The target is the peptidase M12A domain of rat meprin A subunit alpha.

Target sequence: NALRDPSSRWKLPIPYILADNLDLNAKGAILNAFEMFRLKSCVDFKPYEGESSYIIFQQFSGCWSMVGDQHVGQNISIGEGCDYKAIIEHEILHALGFFHEQSRTDRDDYVNIWWNEIMTDYEHNFNTYDDKTITDLNTPYDYESLMHYGPFSFNKNETIPTITTKIPEFNAIIGQRLDFSATDLTRLNRMYNCT

Starting binder sequence: QEFTFEGKTYTKAEIEKMSVEQLEELFKALAKAMTKMHGADVSKEERDEAAELMMFVVRQLRKKGPVSKLLLLLIFDMQ

Structure prediction before any mutation:
Amino acid sequence: NALRDPSSRWKLPIPYILADNLDLNAKGAILNAFEMFRLKSCVDFKPYEGESSYIIFQQFSGCWSMVGDQHVGQNISIGEGCDYKAIIEHEILHALGFFHEQSRTDRDDYVNIWWNEIMTDYEHNFNTYDDKTITDLNTPYDYESLMHYGPFSFNKNETIPTITTKIPEFNAIIGQRLDFSATDLTRLNRMYNCT
Amino acid sequence: QEFTFEGKTYTKAEIEKMSVEQLEELFKALAKAMTKMHGADVSKEERDEAAELMMFVVRQLRKKGPVSKLLLLLIFDMQ
């Protein structure tokens, strides 16, 4: 569930800036996330030295990222509540070209979307993308993906899910933010030709 | 609610009425300005307001029909 367009893929190592507006916890978590990428893939990071493509980690409201290499400076927002290693891994995966798991073309074979429970104006966060836009990198649907929404993402009612899994045991698994899944790493290493 | 960006004030109602072209222009201006906020003397309030405006602009774009390539360029994550 990554952008097919090869121009969206980064040249490695990825140049970065840690903005002065980040607090110390956020900076530490970002560096920890970098170490996970280094240990588990060929993706590596270097301090910005004037490159045309680079990531700026900044404190804005919310956790978010541009998707894929934009060929200009581009932000990853590490706002309040986002300064955890696995959340930052998730946002870096967006910058590397990865989409959410439940945006896969085949997601309706694996999850139920409860459209009436989704917050007004947020329904489009649950869109799928077609095979012309995204590739599954020859991997199956992964309930354990770091890129999967949790059951209560964008819900109107705190106790009612927006996503349930067709294999019921995985309702407790989706939305995990502990670390990369094995499938996340397979995809990352295929996309970036890590050996 | 109102947003202030580069000395101009926008209401939610005004943004809701913008065309796709106007929303895309505003998004591009916001994204560019926000990349320059690192290390600058820009308050947390100003950064948060820019991000909130950008999030609102993206939601309006998504409501107006087929997703443009621009909407593939940004993903918001909420808990």

Every structure and every effect on binding described here is computed, not measured.

## Mutant 1: positions 74 and 78

We begin with two binder changes, L74→A and M78→P. L74 lies in a strand against target W64 and M66, while M78, in the following loop, has no steady partner. Predicted binding moves in neither direction, so the starting design remains the parent sequence.

A74 forms a backbone hydrogen bond with target W64 and touches H94, and P78 meets target G81 and I87. These contacts may simply offset the lost leucine packing.

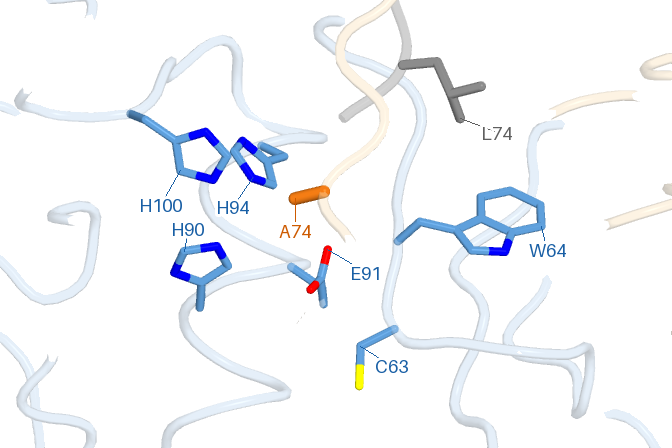
L74→A near target C63, W64 and H94, with the old binder overlaid on the new pose; the old side chain is gray, the new one orange and target residues blue. Only one of the repeated predictions is pictured each time, with dashes for its possible hydrogen bonds; the text follows the consensus of the predictions, so the two can differ.

## Mutant 2: positions 29 and 74

A29→K alters a helix position with no steady target contact, and L74→A again shortens the leucine on target W64 and M66. Against the parent sequence, the pair is predicted to leave binding about the same, and is not kept.

K29 finds no partner, while the A74 backbone bonds to target S65. Backbone pairing needs no large side chain, which may explain the tolerance for alanine.

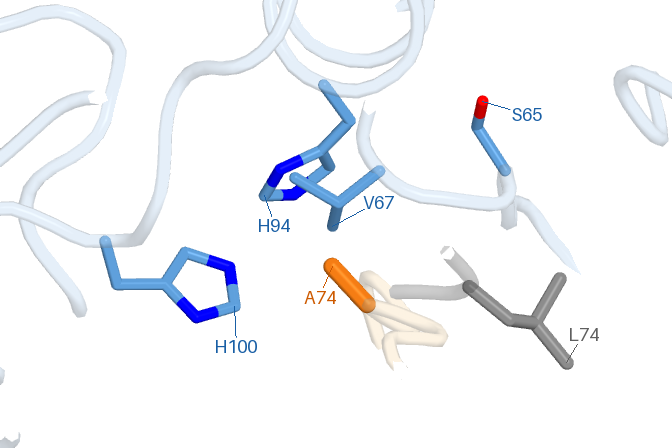
L74→A with target S65, V67, H94 and H100, the old binder overlaid on the new pose.

## Mutant 3: positions 17 and 74

Now L74→A, at the same contact with target W64 and M66, accompanies K17→A, away from the interface. The modelled grip neither tightens nor loosens, and the parent sequence stays.

A17 remains out of contact, and A74 only grazes target M66. Across these pairings, the leucine's bulk appears dispensable.

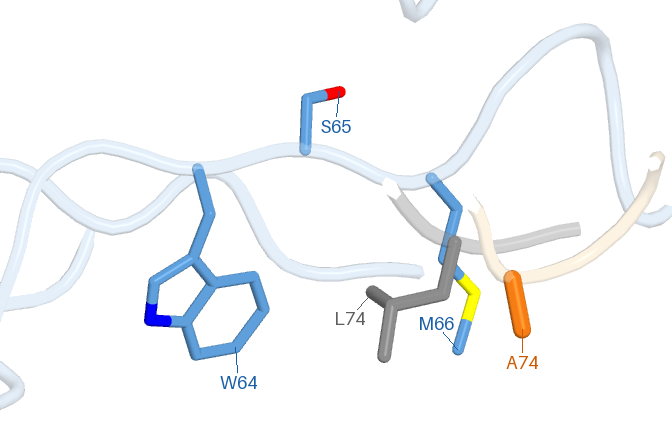
L74→A beside target W64, S65 and M66.

## Mutant 4: positions 61 and 78

L61→A and M78→P replace binder residues that have no lasting hold on the target. The predicted consequence is strengthened binding, and this mutant becomes the parent sequence.

A61 makes no steady contact, but P78 settles against target Y149, S153 and F154. Proline stiffens a loop and packs well on aromatic rings, so it is a plausible contributor. However, it sits elsewhere in mutant 1 without a gain, and neither change is tested alone.

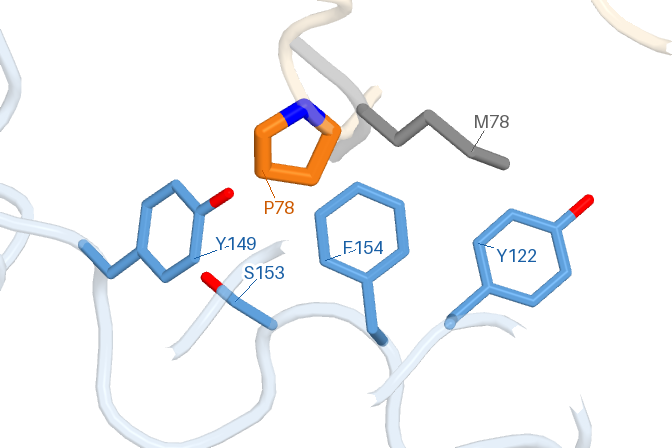
M78→P among target Y122, Y149, S153 and F154.

## Mutant 5: positions 55 and 74

M55→Q replaces a methionine that only brushes target S61, G62 and W64, while L74→A trims the leucine on target W64 and M66. Predicted binding moves upward, and both changes enter the parent sequence.

Q55 hydrogen-bonds to the backbone of target S61, and A74 retains contact with target M66. Since the earlier mutants carrying A74 are neutral, the glutamine's amide is the likelier source of the gain, though it is not isolated.

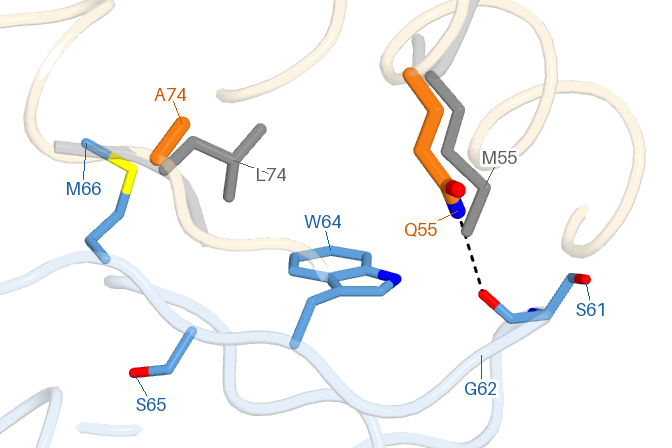
L74→A and M55→Q with target S61, G62, W64, S65 and M66.

## Mutant 6: positions 35 and 52

Next come T35→V and E52→D. T35 rests on target I56, and E52 scarcely reaches target S61. The mutant is predicted to bind much like the parent sequence and is set aside.

V35 keeps target I56, adds G73 and bonds through its backbone to Q58, while D52 hydrogen-bonds to target S61. Extra contacts evidently do not guarantee a better prediction.

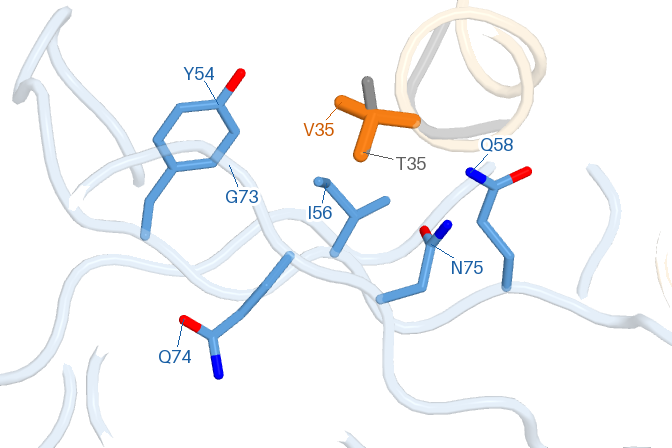
T35→V near target Y54, I56, Q58 and G73.

## Mutant 7: positions 77 and 78

D77→W and P78→F alter the binder's tail. D77 hydrogen-bonds to target H90, H94 and H100, close to the like-charged E91, and P78 lies on target Y149, S153 and F154. The computed grip loosens, so neither change is kept.

W77 preserves the backbone bond to target C63 and reaches I87 and R177, but loses the histidine bonds. F78 touches target Y122 and F154. Aromatic packing probably cannot replace the carboxylate's polar network, although losing the proline may also matter.

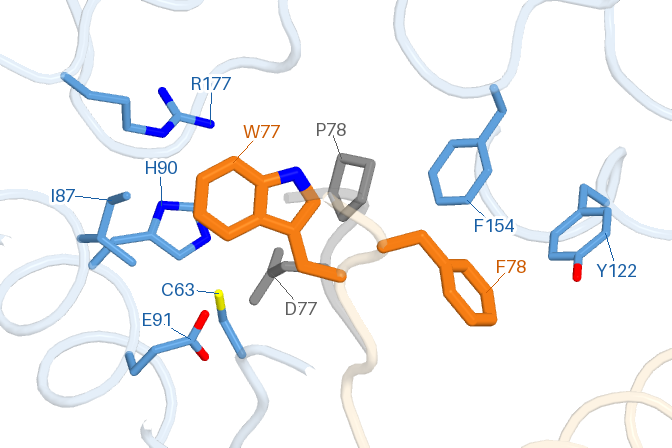
D77→W and P78→F with target C63, I87, H90, Y122, F154 and R177.

## Mutant 8: positions 38 and 73

This mutant combines H38→T and L73→N. H38 covers target I17, A19, I56 and Q58, and L73 lies against target L3, V67 and F99. The expected consequence is preserved binding, and the parent sequence stands.

T38 keeps only target A19 and Q58. N73 keeps only target V67, including their backbone hydrogen bond, which may matter more than the side chain.

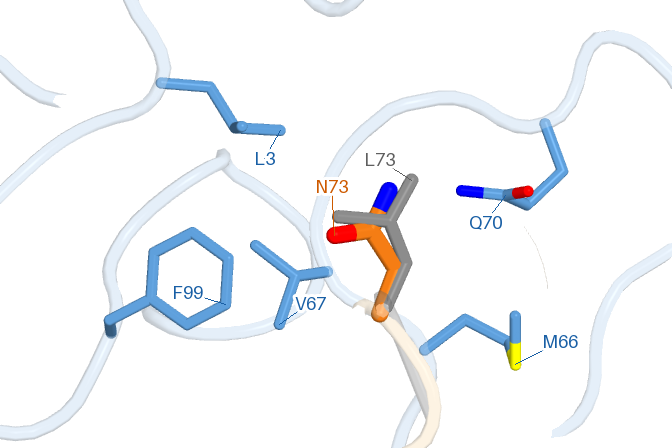
L73→N beside target L3, V67 and F99.

## Mutant 9: positions 38 and 73 again

Here H38→F accompanies L73→N, revisiting the histidine on target I17, A19, I56 and Q58 and the leucine on target L3, V67 and F99. Predicted binding shows no clear shift, and the changes are dropped.

F38 covers the same patch as histidine but lacks the backbone bond to target Q58. N73 again pairs with target V67. The histidine's polar ring does not seem essential.

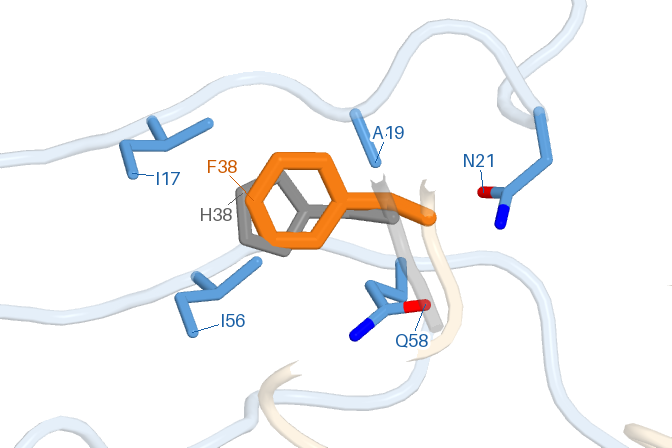
H38→F against target I17, A19, I56 and Q58.

## Mutant 10: positions 38 and 54

H38→V shortens the residue spanning target I17, A19, I56 and Q58, and M54→L swaps one lying on target W64. Together they are predicted to make a poorer binder than the parent sequence, which is retained.

V38 reaches only target A19 and Q58, L54 still meets target W64, and binder Q55 loses its bond to target S61. Threonine at 38 sheds the same packing in mutant 8 without a penalty, so that loss alone does not explain the result.

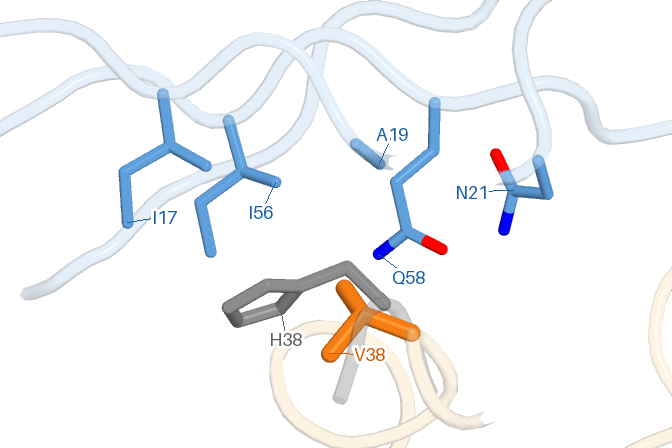
H38→V with target I17, A19, I56 and Q58.

## Mutant 11: positions 31 and 35

A31→L and T35→V sit a turn apart on the binder's second helix, where A31 skims target N75 and T35 contacts target I56. The modelled grip tightens slightly, and both changes join the parent sequence.

L31 reaches target M66, and V35 rests on target I56 and G73. Better hydrophobic packing is the likely reason. V35 brings no gain in mutant 6, which hints at the leucine or the combination.

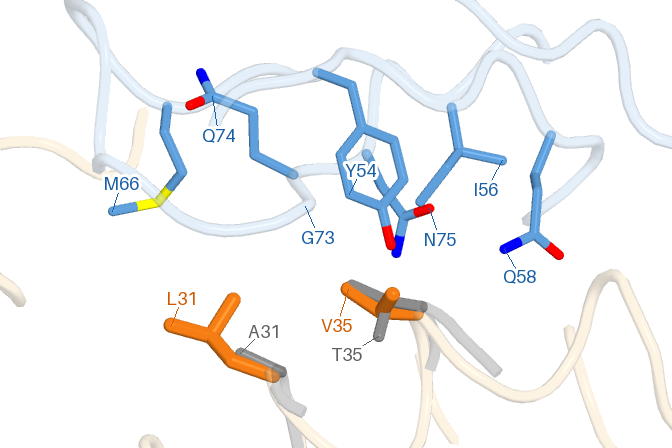
T35→V and A31→L near target I56, M66, G73 and N75.

## Mutant 12: positions 75 and 79

The changes are I75→T and Q79→A. I75 nestles against target V67, H94 and F99, and Q79 hydrogen-bonds to the backbone of target E80. The predicted consequence is slightly weakened binding, so the parent sequence stays.

T75 keeps the backbone pairing with target S65 and adds a hydrogen bond there, but leaves V67 and F99. A79 has no partner, and binder D77 loses its bond to target H94. Either the reduced nonpolar packing or the lost hydrogen bonds could be responsible.

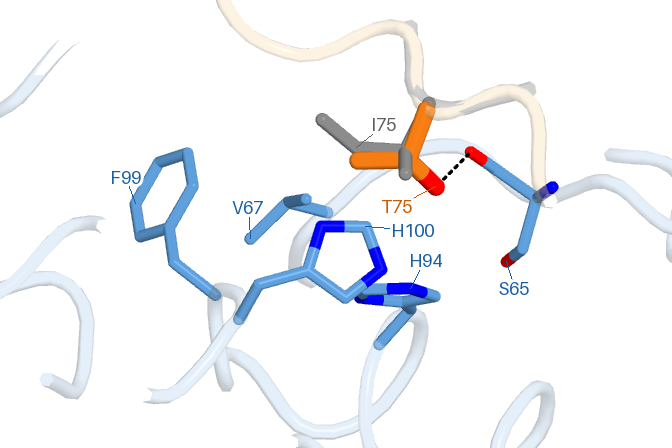
I75→T among target S65, V67, H94 and F99.

## Mutant 13: positions 35 and 73

V35→Y and L73→Y introduce tyrosines where valine touches target I56 and G73 and leucine touches target L3, V67 and F99. Predicted binding moves downward, and neither is carried forward.

Y35 adds hydrogen bonds with target Y54 and Q58, and Y73 keeps the leucine's partners, but binder F27 loses target M66. A bulky ring may displace the second helix, though the contacts do not settle this.

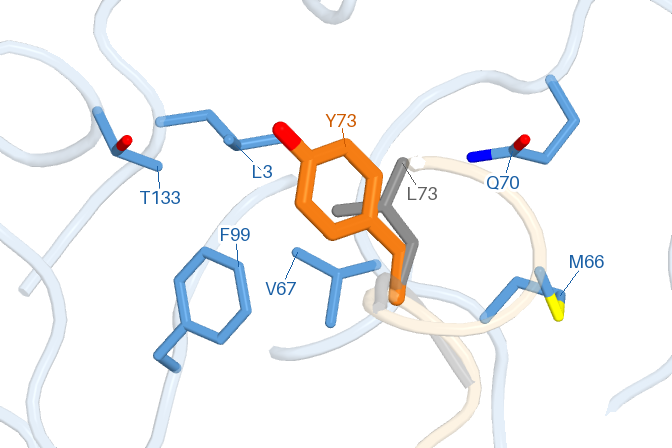
L73→Y with target L3, M66, V67 and F99.

## Mutant 14: positions 36 and 54

K36→A removes a lysine with no steady partner, and M54→L revisits the contact with target W64. The pair is predicted to leave affinity essentially unchanged, and is not adopted.

A36 stays out of contact, L54 holds target W64, and binder K44 gains a salt bridge to target E80. Leucine seems acceptable at 54, suggesting that the decline in mutant 10 involves V38 or that particular pairing.

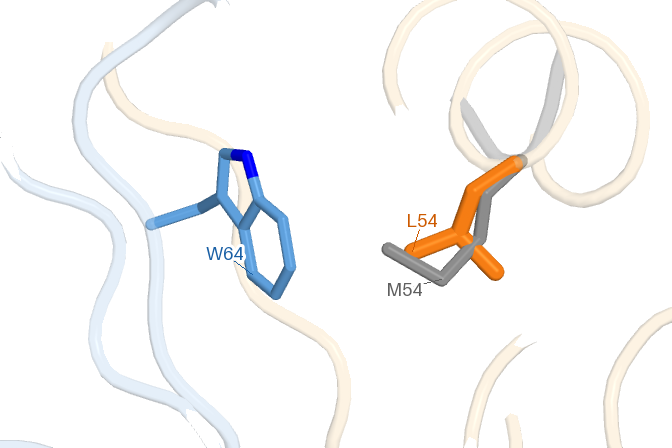
M54→L beside target W64.

## Mutant 15: positions 47 and 77

R47→Y and D77→M each remove a charge. R47 hydrogen-bonds to target Q59 and leans on N21 and F60, while D77 engages target H90, H94 and H100. The predicted grip loosens greatly, and the parent sequence is kept.

Y47 bonds to target Q58 instead of Q59. M77 lies against target C63, I87, H90 and R177 without the histidine bonds. As in mutant 7, losing the aspartate accompanies a decline, which suggests its network matters, though losing R47 may add to the cost.

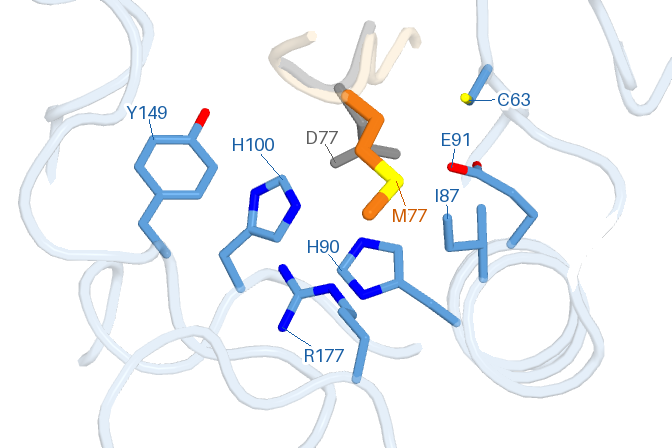
D77→M near target C63, I87, H90, H100 and R177.

## Mutant 16: positions 63 and 73

K63→N replaces a lysine salt-bridged to target D121, and L73→Y enlarges the residue on target L3, V67 and F99. The computed consequence is preserved binding, with no update to the parent sequence.

N63 hydrogen-bonds to target D121 and H124, perhaps compensating for the salt bridge. Y73 keeps the same partners, and its tolerance here points toward Y35 as the difficulty in mutant 13.

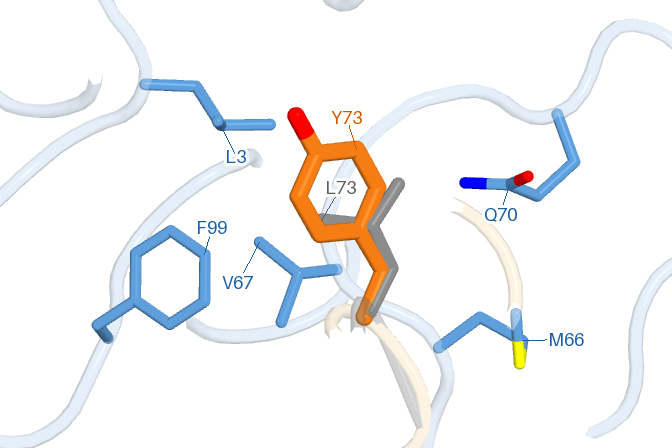
L73→Y against target L3, V67, Q70 and F99.

## Mutant 17: positions 34 and 51

M34→Y and A51→Y both border target F60. M34 also touches target W64, and A51 target S61. Predicted binding moves sharply downward, and both changes are discarded.

Each tyrosine hydrogen-bonds to the backbone of target S61, but position 34 loses target W64 and its backbone bonds to Q58 and N75. Binder V35, M37 and H38 lose target I56, F60 and I17, respectively. The rings probably crowd a snug site and shift the helix, though their separate effects are unknown.

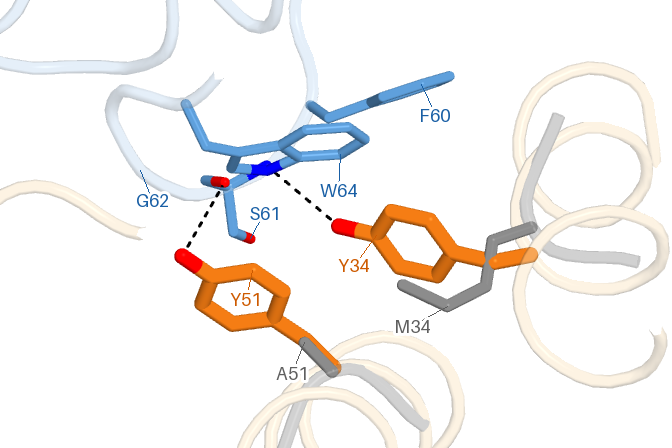
M34→Y and A51→Y with target F60, S61, G62 and W64, the old binder overlaid on the new pose.

## What the predictions favor

The best design is mutant 11, which carries A31→L, T35→V, M55→Q, L61→A, L74→A and M78→P. Its interface is modelled with confidence, and it is predicted to bind far better than the start.

Final binder sequence: QEFTFEGKTYTKAEIEKMSVEQLEELFKALLKAMVKMHGADVSKEERDEAAELMQFVVRQARKKGPVSKLLLLAIFDPQ

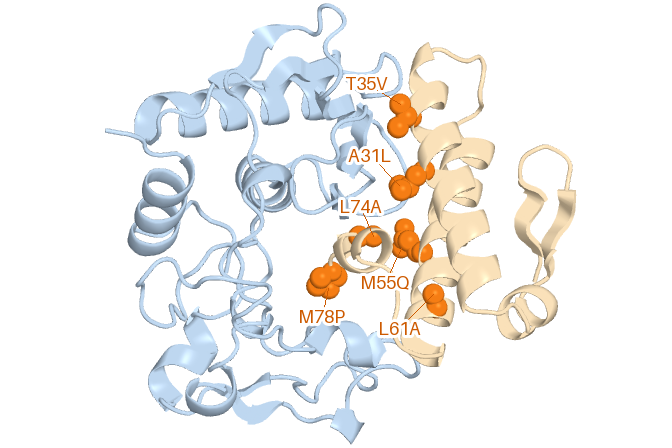
The final complex, with the target pale blue, the binder pale orange and side chains that differ from the start as orange spheres.

The predictions favor a binder whose backbone at 73, 75 and 77 pairs with target V67, S65 and C63. Along this stretch they suggest a nonpolar side chain at 75, aspartate at 77 facing the target's histidines, and proline at 78 against target Y149 and F154. Binder position 74 can be small, and 63 and 73 accept some variety.

On the binder's helices, they favor moderately sized hydrophobic residues at 31, 34 and 35, covering target M66, F60, W64 and I56, with a small residue at 51. The preferred polar partners are R47 for target Q59 and Q55 for the backbone of target S61. Binder position 38 tolerates threonine or phenylalanine in place of histidine, while valine is suspect.

Because every mutant pairs its changes, these assignments remain inferences. The predictions argue most strongly against crowding binder positions 34, 35 and 51 with tyrosine, and against trading the polar network of D77 for hydrophobic bulk.